# A nanobody against a Lokiarchaeota AsnC/Lrp protein

Target sequence: MEKIKMSTQDKVVAFILLVTDSVATQQIFHDVKKMDKVKEAHMIYGDYDLIIKVELNNLQEMTAFMMQLRKDFAVKKSSTLITLSEGNSS

Starting nanobody sequence: QVQLVESGGGLVQPRGSLRLSCAASGFTSSIEFVSWYRQAPGKEREMVSTILIITGSSNYSDSVKGRFTISRDNAKNTVYLHMNSLKPEDTAVYYCNANTHEGYPWGQGTQVTVSS

This is the structural model for those sequences.
């Protein structure tokens, strides 16, 4: 089994949990699904209202994505779960 | 709610070195990753480096790779940017920024000036 690591240049796959304003959740859900880097989106029950899966080219893009997400949408809280991949193979 | 304060900027000669600090306070356990950005006069703010707080994994823009190192001291809630081999093109206000559970706070910035 390869050791789990994340390279600074590897693709970033992350799940982002969002708490949104209750009146905006459905609109945000539909809008985030249209974003190119969003691969999945679901409205969920529990402490969070939405979960989205994003695939980005690197950690710099992850930072920019989160900044843009908060600029575009009324996000009250988020939790970013970056997946750990097996080590880089050449 | 997280507050960030940058420090360590100053005037330095080319090929010199500086260490910037980004000290975090408040709900620091909510910090997921910290980035350094910079903005030169008349230019857009650009990302310099990012570090994941939990793992220490880091990323650098091409313009600073090999010269700058980002690091963390979680006991002090502080992220550092070690800048070596400085060039006049590195002259900018440097800002730190944190992705947290509740927002994306910025520090006030610290000026770095590399004499030409």
């Amino acid at each position: 089994m390869e050791k789990i690591k994340m390279s600074t240049q590897d693709k970033v796959v992350a799940f982002i949990l969002l708490v949104t304003d209750s009146v905006a959740t459905q609109q945000i859900f539909h809008d985030v699904k249209k974003m190119d880097k969003v691969k999945e989106a679901h409205m969920i029950y529990g402490d969070y209202d939405l979960i989205i899966k994003v695939e980005l080219n690197n950690l710099q893009e992850m930072t920019a994505f989160m900044m843009q997400l908060r600029k575009d949408f009324a996000v009250k809280k988020s939790s970013t779960l970056i997946t750990l991949s097996e080590g880089n193979s050449s | 709610q997280v507050q960030l304060v940058e420090s360590g900027g100053g005037l330095v000669q080319p090929r010199g070195s500086l260490r910037l600090s980004c000290a975090a306070s408040g709900f620091t356990s909510s910090i997921e990753f910290v980035s350094w950005y910079r903005q030169a006069p008349g230019k857009e703010r650009e990302m310099v480096s990012t570090i994941l707080i939990i793992t220490g994994s880091s990323n650098y823009s091409d313009s600073v790779k090999g010269r700058f190192t980002i690091s963390r001291d979680n006991a002090k809630n502080t992220v550092y940017l070690h800048m070596n081999s400085l060039k006049p093109e590195d002259t900018a206000v440097y800002y730190c920024n944190a992705n947290t559970h509740e927002g994306y706070p910025w520090g006030q910035g610290t000026q770095v000036t590399v004499s030409s």

The target is an AsnC/Lrp ligand binding domain-containing transcription regulator from Candidatus Lokiarchaeota. Its site combines a helical face (Leu59, Gln60, Met62, Thr63, Met66, Met67, Arg70), strand residues Lys76 to Thr80 and Ile82, and a loop from Met6 to Gln9.

All structures and binding effects here are computed and would need confirming by experiment. Numbering is sequential along each chain, with no antibody scheme. Each candidate mutates the baseline, the best nanobody so far, and is compared with it.

## The binding loops at the helix and strand

Problem: What does N99G+G103F do in CDR3?

Solution: It is predicted to bind far worse. In the baseline, binder Asn99 rests against target Met66, and Gly103 grazes target Arg70. The candidate has no reliable pose. Removing one side chain and adding a ring may reshape the loop, but neither mutation can be blamed alone.

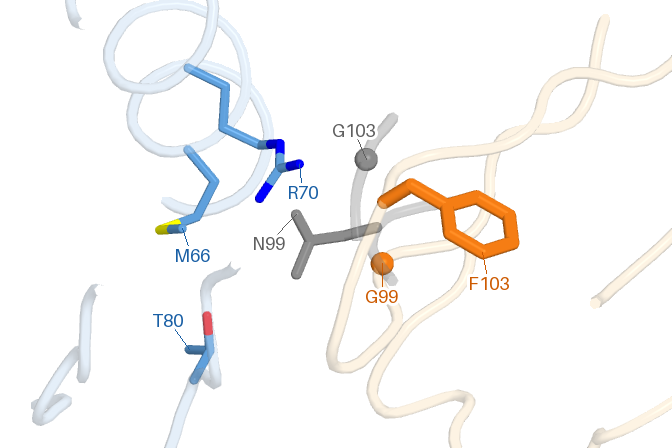
N99G+G103F with target Met66, Arg70 and Thr80; old side chains are gray, new ones orange and target residues blue. Only one of the repeated predictions is pictured each time, with dashes for its possible hydrogen bonds; the description keeps to bonds found in a majority of the models.

Problem: How does E32L fare in CDR1?

Solution: It underperforms badly in silico. Binder Glu32 lies against target Ser79 and Thr80, hydrogen bonding to the backbone and side chain of Thr80. Leucine's side chain cannot form these bonds, which probably explains why the complex becomes uncertain.

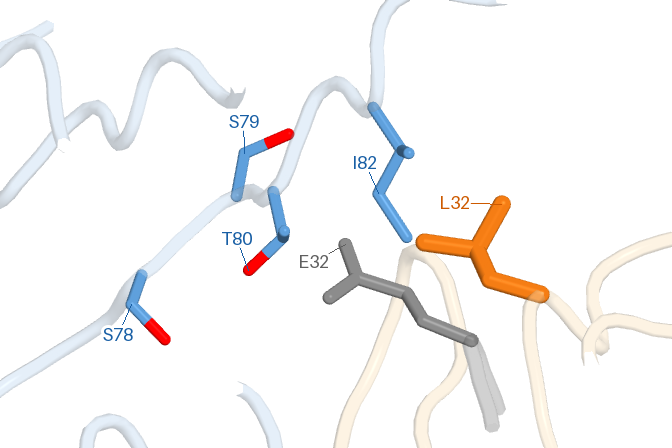
E32L with target Ser78, Ser79, Thr80 and Ile82.

Problem: What follows from T100V+G103N in CDR3?

Solution: The pair is computed to be highly unfavorable. Binder Thr100 hydrogen bonds to target Arg70 through its backbone, which valine retains, yet no dependable pose emerges. The contacts do not explain this; losing the threonine hydroxyl or glycine's flexibility might alter the loop.

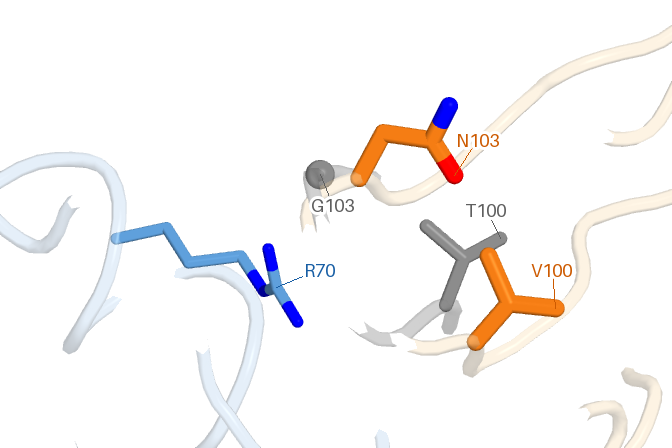
T100V+G103N with target Arg70.

## CDR3 around Arg70

Problem: What is the effect of H101Q+Y104N?

Solution: This candidate outperforms the baseline in silico. Binder Gln101 keeps the histidine's backbone pairing with target Ser78 and adds packing on Lys77 and Ser78, though the backbone bond to Arg70 drops out. Binder Tyr104 lay on target Thr63 and Met67; Asn104 keeps Met67 and hydrogen bonds to Arg70. Binder Tyr37 loses its packing on Thr63.

Slimmer amides may suit this polar area better than rings, though their separate contributions are unknown. Both mutations enter the baseline.

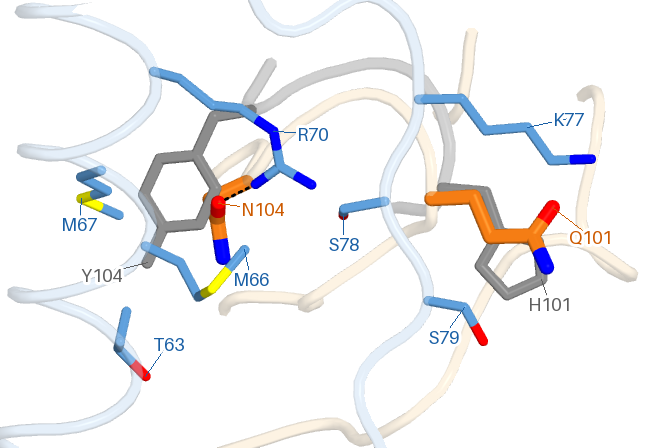
H101Q+Y104N with target Thr63, Met67, Arg70, Lys77 and Ser78.

Problem: What happens with T55G+N104G, spanning CDR2 and CDR3?

Solution: The pair is predicted to be tolerated, with no real gain. Binder position 55 makes no lasting contact either way. Gly104 gives up the Met67 packing and the Arg70 bond, only brushing that target arginine. The pose shifts: binder Asn99 bonds to Arg70, and binder Tyr37 packs on target Thr63 and Met67, perhaps compensating. The baseline stands.

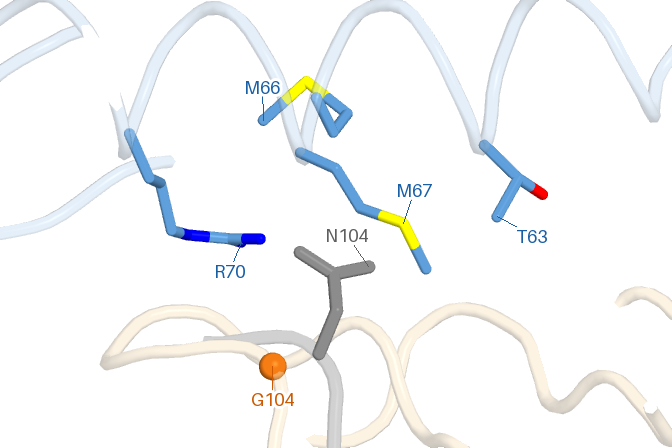
N104G with target Thr63, Met66, Met67 and Arg70.

## CDR1 near Thr80 and Thr63

Problem: How does E32S compare?

Solution: It is inferior by the score. Binder Ser32 scarcely reaches target Thr80, so glutamate's hydrogen bonds disappear, and binder Gln101 stops packing on target Ser78. Binder Ser35 and Tyr37 gain contacts with target Thr63, and Asn59 with target Gln60, but these apparently fall short. Serine is polar but probably too short.

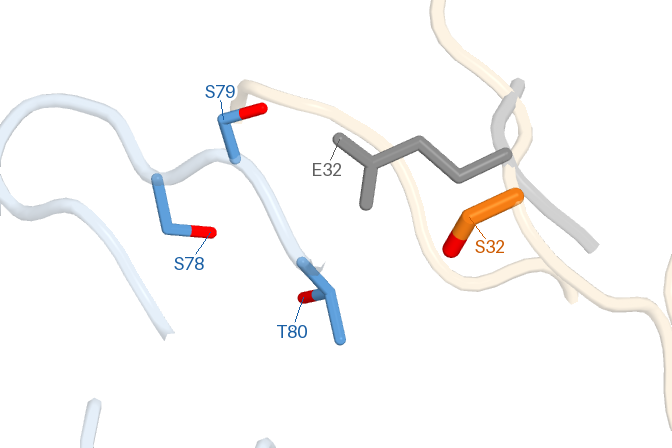
E32S with target Ser78, Ser79 and Thr80.

Problem: What does E32H+G103E do across CDR1 and CDR3?

Solution: It is predicted to be severely damaging, and its placement is unresolved. Histidine replaces the carboxylate bonded to target Thr80, while glutamate replaces a glycine that skims target Arg70. A salt bridge to that arginine is conceivable, but nothing here supports one. Either mutation could be responsible.

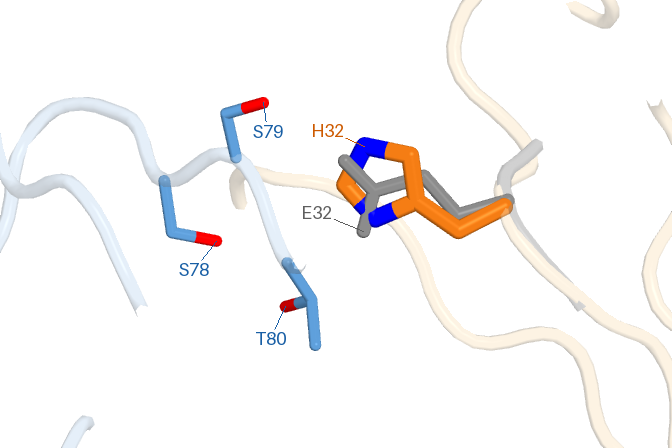
E32H, laid onto the earlier design's pose, with target Ser78, Ser79 and Thr80.

Problem: Where does E32N leave the design?

Solution: It is predicted to bind much worse, with no convincing pose. Asparagine can hydrogen bond, but it is shorter than glutamate and uncharged. Holding target Thr80 seems to require reach, charge or both.

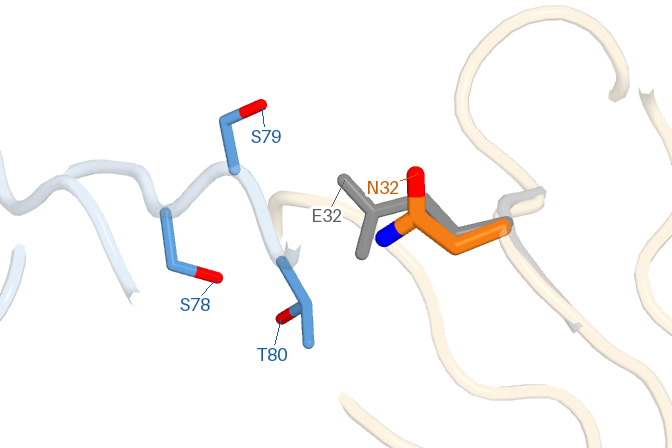
E32N, laid onto the earlier design's pose, with target Ser78, Ser79 and Thr80.

Problem: What comes of S35Q?

Solution: It performs about the same in silico. Binder Ser35 only grazes target Thr63, whereas the longer glutamine hydrogen bonds to it and to the backbone of target Leu59. The backbone of binder Met47 also bonds to target Gln60, but binder Asn104 loses its bond to Arg70. Gains and losses may cancel, and Ser35 stays.

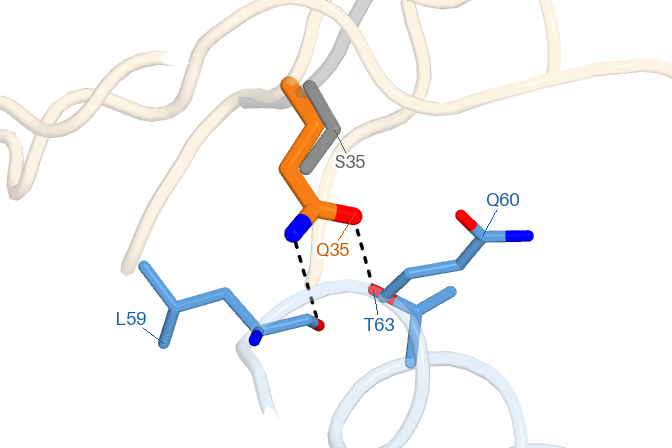
S35Q with target Leu59, Gln60 and Thr63.

## Along the strand and toward the target loop

Problem: How does E102M fare in CDR3?

Solution: The change is computed to be neutral. Binder Glu102 has only marginal contact with target Arg70, while methionine lies against target Lys77, whose long carbon chain can accommodate a nonpolar neighbor. That packing brings no evident benefit, so Glu102 remains.

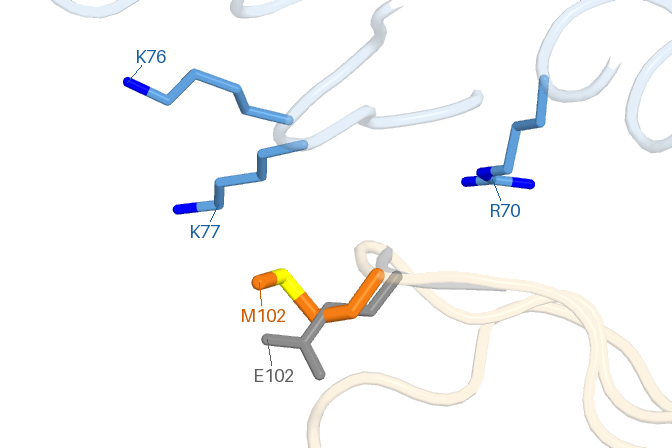
E102M with target Arg70, Lys76 and Lys77.

Problem: What does E32L+Q101N do?

Solution: It is far inferior by the score and yields no trustworthy pose. Leucine cannot hydrogen bond to target Thr80, and asparagine shortens the side chain that packs on target Lys77 and Ser78. E32L was already very costly alone, so this says little about Asn101.

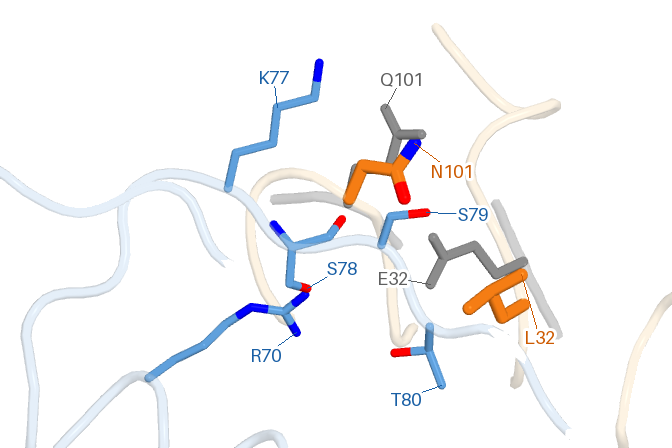
E32L+Q101N with target Arg70, Lys77, Ser78, Ser79 and Thr80.

Problem: What is the effect of S58T in CDR2?

Solution: It is predicted to be advantageous. Binder Ser58 has no persistent target contact, while threonine lightly touches target Met6, and binder Met47 gains packing on target Leu59. The direct contact is too slight to explain much; the branched side chain may steady this part of the binder. S58T joins the baseline.

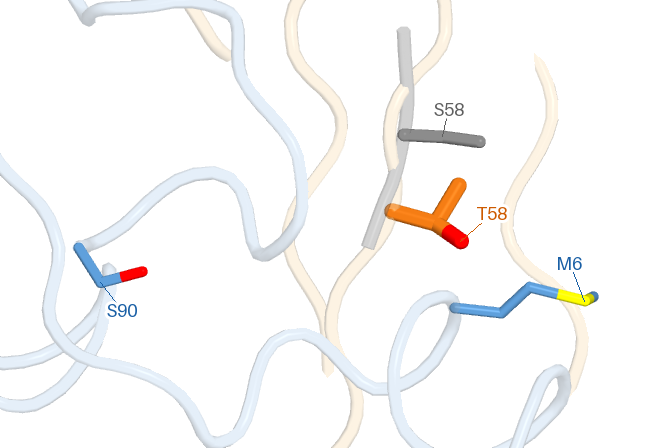
S58T with target Met6 and Ser90.

Problem: How does E32S+G103E compare with this baseline?

Solution: It underperforms by a wide margin in silico. Binder Glu32 bonds to target Thr80 and Gly103 sits lightly against target Arg70, but with both replaced the binder finds no clear position. E32S alone cost less on an earlier baseline, so Glu103 may add harm.

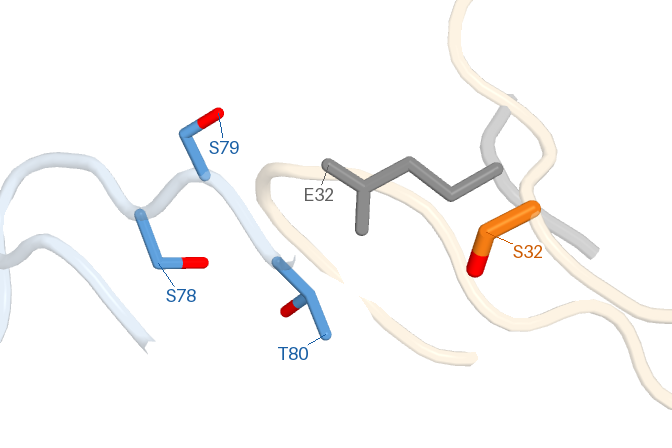
E32S with target Ser78, Ser79 and Thr80.

Problem: What follows from E32L+T100G?

Solution: The combination is computed to be strongly unfavorable, leaving the pose in doubt. Leucine again removes the bonds to target Thr80. Glycine could loosen the backbone that bonds to target Arg70, but E32L alone may account for the result.

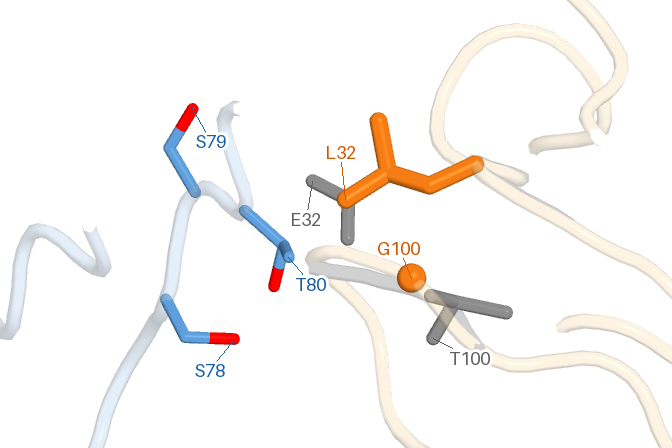
E32L+T100G, laid onto the earlier design's pose, with target Ser78, Ser79 and Thr80.

Problem: What happens with E32S+Q101K?

Solution: Predicted binding is far worse, and no credible pose remains. In this baseline, binder Gln101 packs on target Lys77 and Ser78, and its backbone bonds to Ser78 and Arg70. Lysine would bring positive charge near Lys77 and Arg70, while serine probably weakens the hold on target Thr80. These effects cannot be separated.

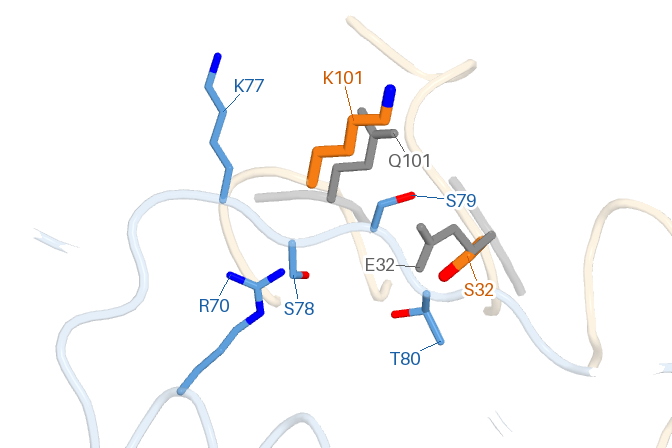
E32S+Q101K with target Arg70, Lys77, Ser78, Ser79 and Thr80.

Problem: What does L52F do in CDR2?

Solution: It is predicted to bind better. Binder Leu52 just reaches target Ile82, whereas phenylalanine packs against both Ile82 and Leu59. Binder Asn99 also gains a hydrogen bond to target Thr80. The larger ring plausibly fills the nonpolar space between helix and strand, and L52F is kept.

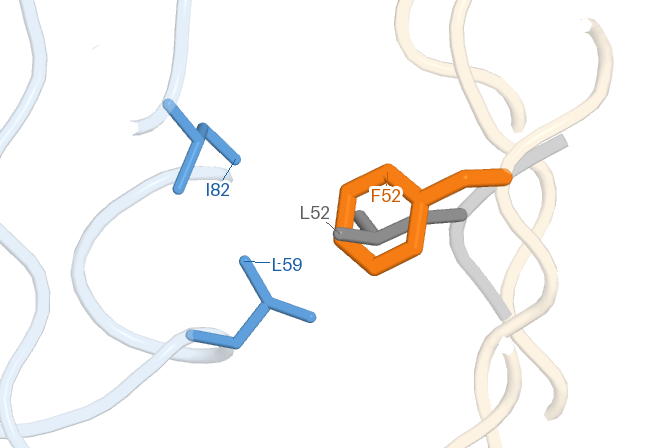
L52F with target Leu59 and Ile82.

## The whole interface

The best design carries L52F+S58T+H101Q+Y104N. It far outperforms the starting nanobody in silico, and its interface is predicted with confidence.

Final sequence: QVQLVESGGGLVQPRGSLRLSCAASGFTSSIEFVSWYRQAPGKEREMVSTIFIITGSTNYSDSVKGRFTISRDNAKNTVYLHMNSLKPEDTAVYYCNANTQEGNPWGQGTQVTVSS

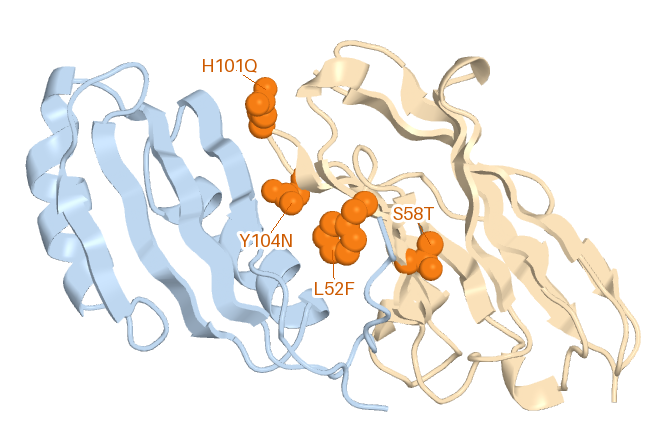
The final complex, with the target pale blue, the binder pale orange and side chains that differ from the start as orange spheres.

Along the target strand, the predictions favor glutamate at binder position 32, bonded to Thr80 with support from binder Asn99. They also favor Gln101 and Asn104 as a pair: the glutamine follows target Lys77 and Ser78, while the asparagine joins binder Trp106 on target Met67. The backbones of binder residues 100 and 101 hold target Arg70.

Target Leu59 and Ile82 favor nonpolar cover, supplied by binder Phe33 and Phe52, with Met47 and Thr50 also on Leu59. Binder Tyr37 hydrogen bonds to target Thr63, and binder Asn59 and Tyr60 meet the target loop. Threonine is preferred over serine at neighboring position 58.

Above all, the predictions argue against replacing Glu32 with leucine, serine or asparagine. They also suggest caution at Gly103, since every replacement fared poorly, although always alongside another mutation. Extra contacts from Gln35 or Met102 bring no predicted advantage.